# Mutating a minibinder against a DUF4440 domain-containing protein

The target was a DUF4440 domain-containing protein from Bacteroidota.

Target sequence: MKKLIVSHFHLIVIAFFFSQSFAQNPKVSRDSIRTVIMTRERQFNIDLNKFGASYAFEKYADENAVINRGKDSLIYGKKAIEHYYSKPVYKKAYAEWKPDFIEVSDDGTFAYTYGKYSWEFIKENGEKVIYSGIFHTVWKRNDKGEWFYVWD

Starting minibinder: MSELTEEDLEEIREYRRQIRNLRRDIRVLERQLRKSKSPEEREALEAMIAAFRAAIEDIRELIREIKEQ

In silico complex, binder last:
């Protein structure tokens, strides 16, 4: 007599009905999040030109933000970023930028932007010097719904 | 008083459109929040609603600045 093959499929049919209903994640409004990010970028630019680069770069930075400046130099954290922009060259510096592109993560908690910027510096002798380039900024939303850049 | 250019008026019209869209999306999110029983989902919805409300206030300030130039 062949013994019963013990396939102990004690199938605990667990009704995960709440799991099935939870598969409907909240819908993320991409256009509205793009509007939020564009607005943050615009305010950042306005604040920089009104109150200075060190103020604006600190205000919009996440606590652990990182910026890449110059010869492969990473600057870590909100306070170090503020200090970097406290250099004398930035005291009479103005900038203009606007994202050409904004993309938002599927869950609506990250976004990145890129576009063209121009910086205007005024030397001691009054000479105006203009530099231009490409910016690329990553933004993150915190649990309070506040957006700060985490990379620039 | 300051006079608004055609560019200023078009910018204000666009900002008002953005506010309308944000308010519409807030209503959608609020309906989802009322149905939600998951603490994690509720927290995410509340954070997004807060972000949209803050953006509306910021855009209102941008409009005010254009009008007060």

All structures and outcomes described here were computed, and none has been confirmed by experiment.

## Step 1: A44->S

With A44->S, predicted binding improved over the starting design. Position 44 lay in the binder's second helix, where alanine only grazed the target's R141, and serine did the same. A hydroxyl may suit the surroundings of an arginine better than a methyl group alone, but no new contact explained the gain. S44 was carried forward.

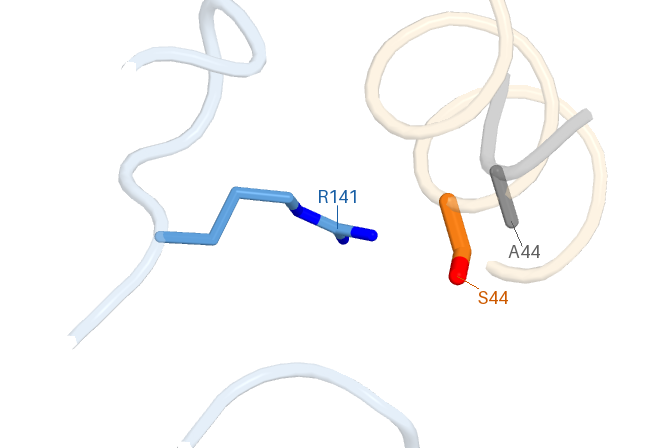
A44->S beside the target's R141, with the old side chain in gray, the new one in orange and target residues in blue. Each close-up shows one of several predicted models, with close polar atoms joined by dashes; a bond that most other predictions lack is treated as absent in the text.

## Step 2: V28->Q

The mutation V28->Q left predicted binding essentially unchanged. The binder's V28, in its first helix, had no consistent contact with the target, whereas the longer glutamine reached the target's loop residue K27. Touching a flexible lysine apparently added little, and the best design so far kept its valine.

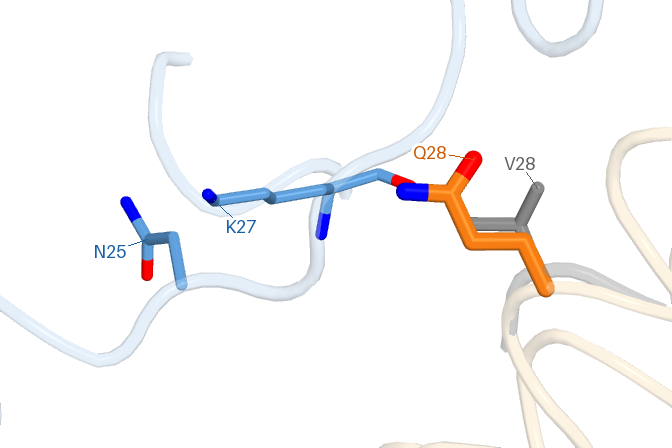
V28->Q in the binder, with the target's N25 and K27.

## Step 3: F52->L

The F52->L variant was predicted to bind more weakly. From the second helix, the phenylalanine ring had rested against S32, I33 and V36 of the target's helix. Leucine lost I33 and only brushed the other two. Both side chains are hydrophobic, so the loss probably came from size and shape, with leucine unable to cover the surface that the ring had covered. F52 stayed.

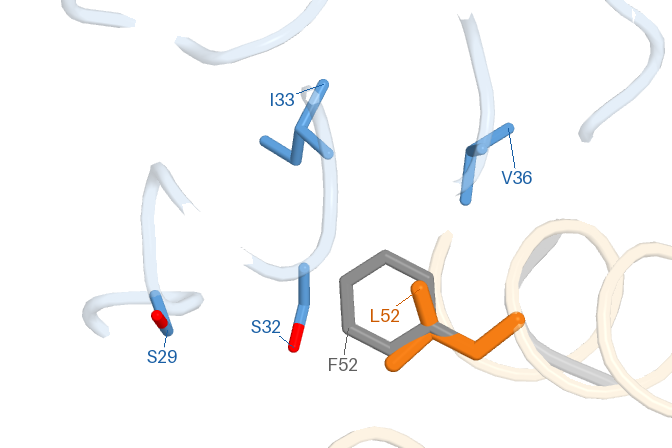
F52->L, with the target's S29, S32, I33 and V36.

## Step 4: L22->E + A51->D

Predicted affinity fell sharply with L22->E + A51->D. L22, in the first helix, had lain against the target's S32, and A51, in the second, against G145. The variant could not be placed reliably on the target, so its contacts were unknown. Burying a carboxylate costs hydration, which could have mattered at either site, but the two effects could not be separated. Both mutations were discarded.

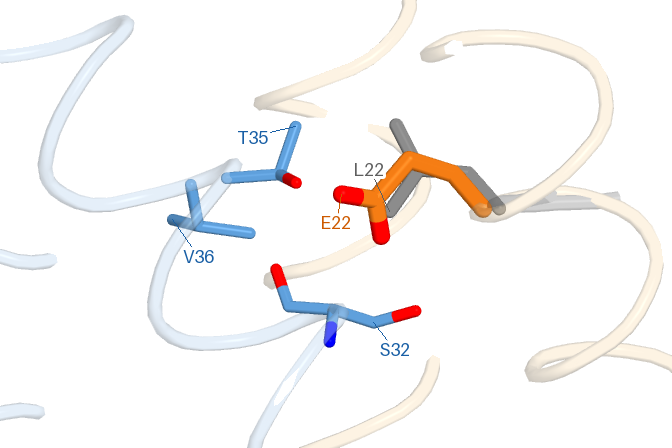
L22->E, with the variant laid onto the earlier design's pose, near the target's S32, T35 and V36.

## Step 5: V28->I + M48->Q + A51->S

The combination V28->I + M48->Q + A51->S came out ahead in the prediction. The binder's new I28 made slight contact with the target's V28. In the second helix, M48 had leaned on the target's I33, while glutamine instead lay loosely near Q24, P26 and R141. S51 sat against G145, as alanine had.

The amide and hydroxyl may have suited this partly polar region, although no single mutation could be credited. All three entered the best design so far.

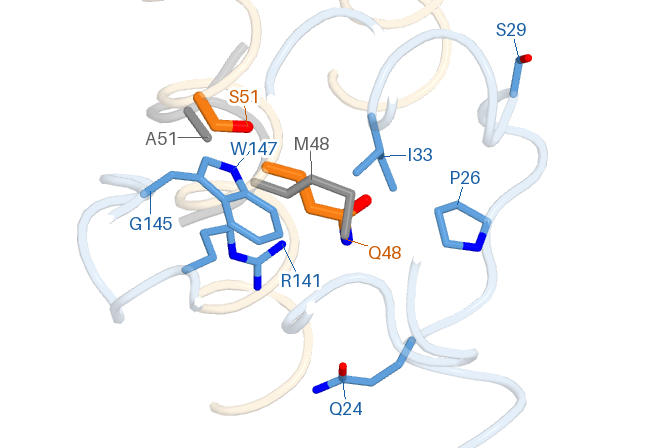
A51->S and M48->Q, with target residues including P26, I33, R141 and G145.

## Step 6: I28->L

I28->L made no clear difference to predicted affinity. The binder's isoleucine had just reached the target's V28, and leucine, the same size but branched differently, kept no regular contact. That light touch seemed to contribute little in this pose. I28 was retained.

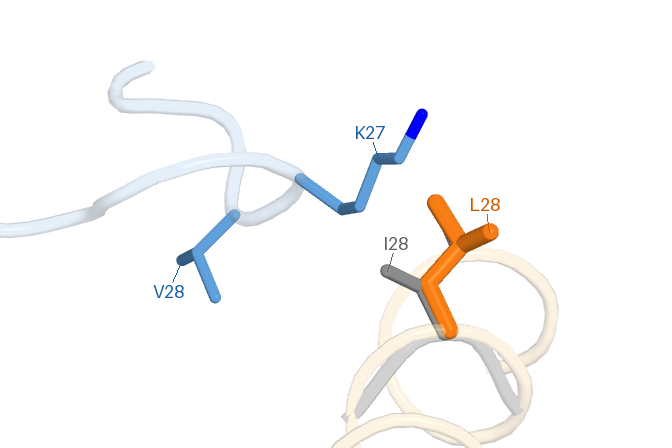
I28->L in the binder, with the target's K27 and V28.

## Step 7: E3->N + A47->G

The E3->N + A47->G variant outperformed the best design so far in silico. Position 3, in the binder's opening loop, had no lasting target contact before or after. A47, in the second helix, had skimmed the target from R141 through G145, while glycine lightly touched only K144 and G145.

The binder also shifted on the target. Its R17 gained a salt bridge with D31, and its I28 settled against P26 and K27. In exchange, S51 no longer packed against G145, F52 left I33, and E65 lost its salt bridge with the target's K50. Glycine usually costs some helix stability, but removing a methyl group here may have allowed a better seating. An effect of the charge removed at position 3 could not be excluded. Both mutations were carried forward.

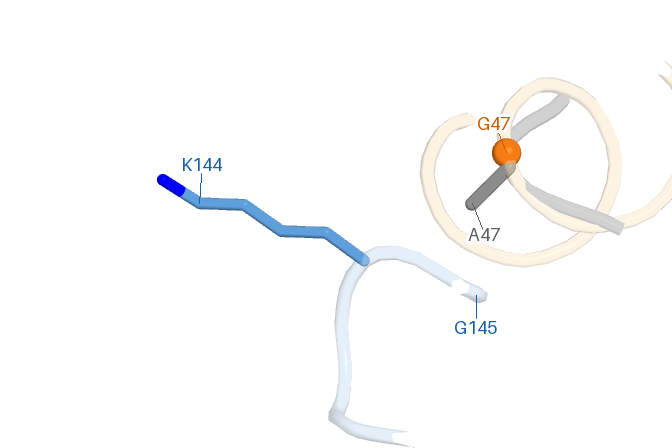
A47->G, with the old binder laid onto the new pose, beside the target's K144 and G145.

## Step 8: A55->I

A55->I greatly reduced predicted binding. The alanine, in the second helix, had fitted against the target's V36 and T39, and isoleucine kept only T39. Nearby, the binder's S51 lost the hydrogen bond it made to the G145 backbone in the shifted pose, and D58 lost its packing against the target's R42 and Q43.

Losses on both sides of the mutation suggested that the bulky, branched side chain propped the helix away from the target. Extra hydrophobic surface helps only where there is room for it. A55 was kept.

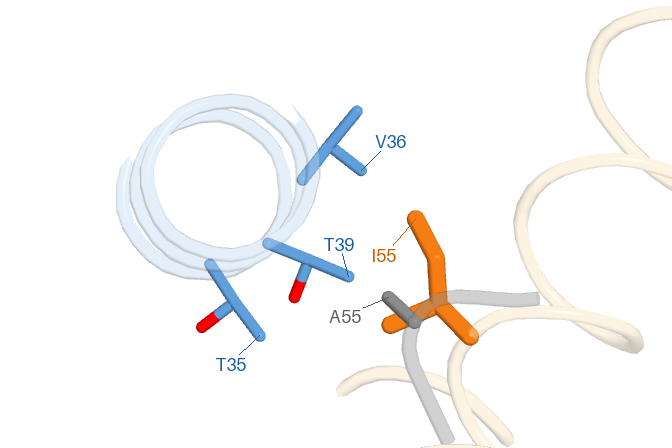
A55->I, with the target's T35, V36 and T39.

## Step 9: L22->K + L29->M + E43->Q

With L22->K + L29->M + E43->Q, the binder was predicted to bind far more weakly. K22 exchanged leucine's contact with the target's S32 for packing and a hydrogen bond at T35. M29, in the first helix, still met the target's V28. In the second helix, the new glutamine at 43 still lay against the target's K144, but without glutamate's complementary charge.

Elsewhere, the binder's D58 gained a hydrogen bond to T39 but lost its packing with the target's Q43. I28 came off P26, and S51 lost its bond to G145. The new hydrogen bonds evidently did not compensate. As in step 4, a charge at position 22 accompanied a large drop, though neither step isolated it. None of these mutations was kept.

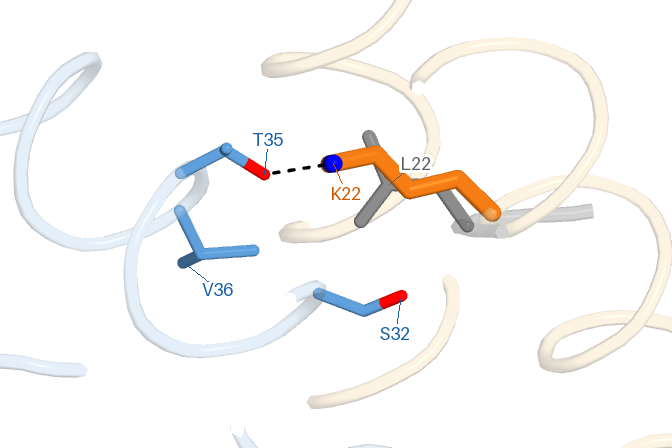
L22->K, with the target's S32, T35 and V36.

## Step 10: Q48->D

Q48->D came out behind in the prediction. In the shifted pose, the binder's glutamine had hydrogen-bonded to R141 and lain against both R141 and G145, and its backbone had bonded to that of G145. Aspartate replaced all this with a salt bridge to R141. The binder's S44 also gained a hydrogen bond to R141, while I28 lost P26.

An acid facing an arginine looks attractive, but the longer, neutral glutamine probably offered more by combining packing with hydrogen bonding. Q48 remained.

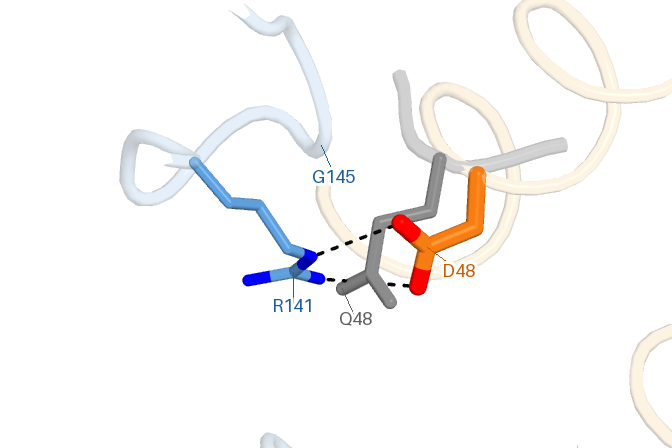
Q48->D, with the target's R141 and G145.

## Step 11: L22->V

Predicted affinity held roughly steady with L22->V. Valine preserved leucine's contact with the target's S32 and added T35. The binder's N21 gained a backbone hydrogen bond with S32 and F52 regained I33, while Q18 lost T35. These changes seemed to balance, showing that the site could accept a smaller aliphatic side chain. The best design so far kept L22.

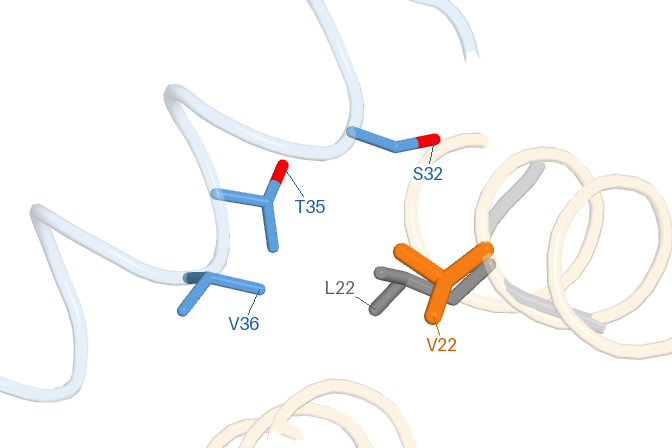
L22->V, with the target's S32, T35 and V36.

## Step 12: E40->T

After E40->T, predicted binding was about the same. Both side chains, in the second helix, made only glancing contact with the target's D143. Removing a negative charge near an aspartate might have relieved repulsion, but this position was probably too peripheral for that to matter. E40 stayed.

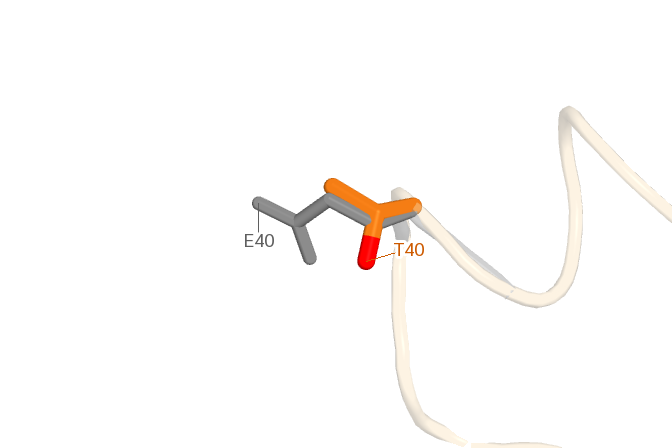
E40->T, with no target residue close enough to be drawn.

## Step 13: D58->F

The D58->F variant performed on a par with the best design so far in silico. Aspartate, in the second helix, had lain against the target's T39, R42 and Q43, with a salt bridge to R42 and a hydrogen bond to Q43. Phenylalanine gave up those polar bonds, kept the packing and reached the target's I46. The binder's I59 gained T39, while E65 lost its salt bridge with R42.

Broader nonpolar contact apparently made up for the lost polar interactions, so quite different chemistries could serve here. D58 was retained.

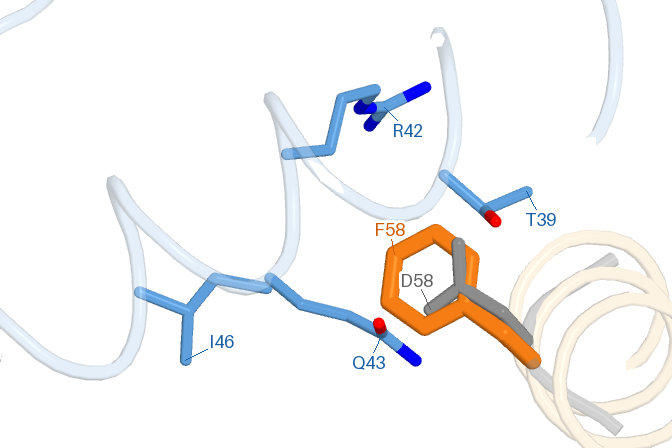
D58->F, with the target's T39, R42, Q43 and I46.

## Step 14: R24->K + Q48->A + E65->M

Predicted affinity dropped steeply with R24->K + Q48->A + E65->M. R24, in the first helix, had brushed the target's S29, and lysine made no regular contact. A48 lost glutamine's hydrogen bonds and packing at R141 and G145, leaving only a faint touch on R141. M65, late in the second helix, traded the R42 salt bridge for contact with the target's I46.

The binder's E41 picked up the target's A23, but I28 lost P26 and A55 lost T39. Given step 10, losing Q48 was a plausible contributor, although its share was unknown. The variant was set aside.

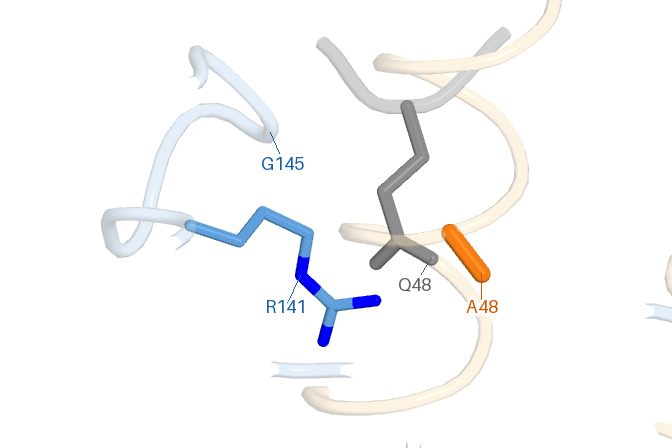
Q48->A, with the target's R141 and G145.

## Step 15: I28->V + L29->D + E43->D

The I28->V + L29->D + E43->D variant underperformed in silico. Valine at binder position 28 touched the target's K27 and V28 in place of P26 and K27. D29 hardly reached the target's V28, where leucine had made firm contact. The shorter acid at 43 only skimmed the target's D143 and K144.

The binder's S51 gained V36 and D58 bonded to T39, but Q48 lost its packing at R141 and G145, and S51 its bond to G145. Shortening these side chains, and putting a charge opposite a valine, may together have loosened the hold on the target's loops. None was carried forward.

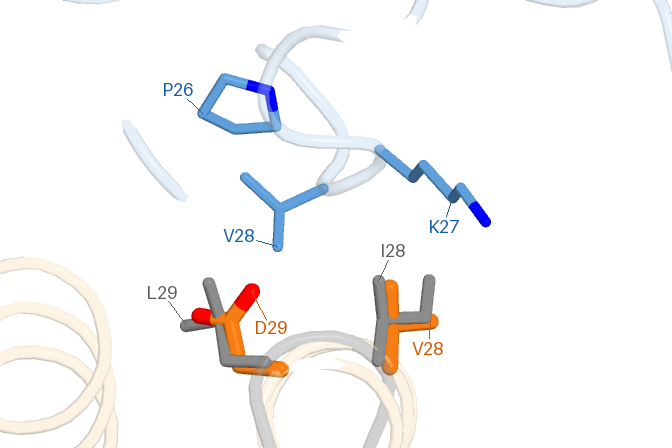
I28->V and L29->D in the binder, with the target's P26, K27 and V28.

## Step 16: R24->N + E40->R

R24->N + E40->R had no appreciable effect on predicted binding. N24 lost arginine's slight contact with the target's S29, and R40 remained at the fringe of D143 without forming a salt bridge. Together with step 12, this suggested that charge at position 40 mattered little. Neither mutation was adopted.

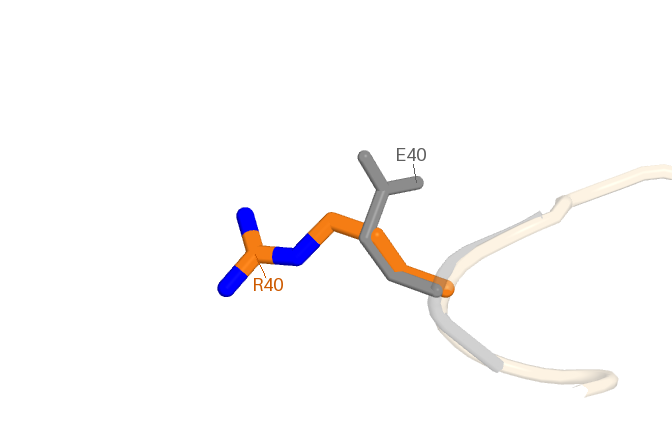
E40->R, with no target residue close enough to be drawn.

## The final design

The best design overall came from step 7 and carried E3->N + V28->I + A44->S + A47->G + M48->Q + A51->S. It was predicted to bind far more tightly than the starting design, with a confidently modelled interface.

Final sequence: MSNLTEEDLEEIREYRRQIRNLRRDIRILERQLRKSKSPEERESLEGQIASFRAAIEDIRELIREIKEQ

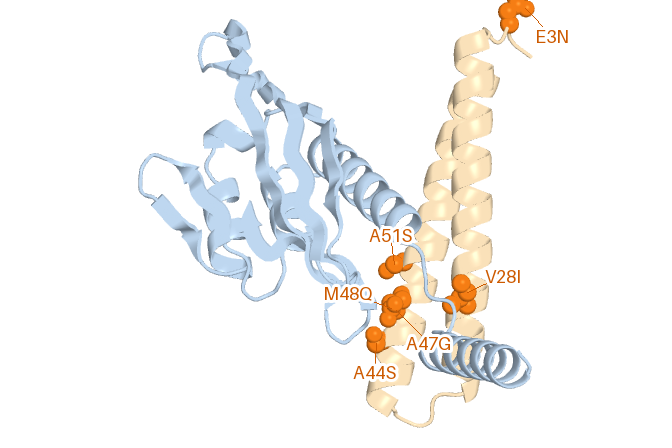
The final complex, with the target in pale blue, the binder in pale orange and the side chains that differ from the start as orange spheres.

## What the target wanted from a binder

Along the target's helix, the predictions favored a large ring at binder position 52, against S32 and V36, and a small side chain at 55, against V36 and T39. Leucine or valine served at 22. Around these positions, the binder's R17 and N21 bonded to D31, D25 to S29 and S32, and D58 and E65 to R42, although phenylalanine did about as well at 58.

At the target's R141 and G145, the predictions favored glutamine at binder position 48, accompanied by the small G47 and S51, with S44 nearby. The binder's I28 and L29 covered the target's loop from P26 to V28, and its E43 lay against K144. Positions 24 and 40 appeared tolerant.

The clearest things to avoid, as judged by the predictions, were isoleucine's bulk at 55, shrinking the ring at 52 to leucine, and trading Q48 for a short acid. Charges at 22, 29 and 51 also looked unfavorable, but were tried only alongside other mutations.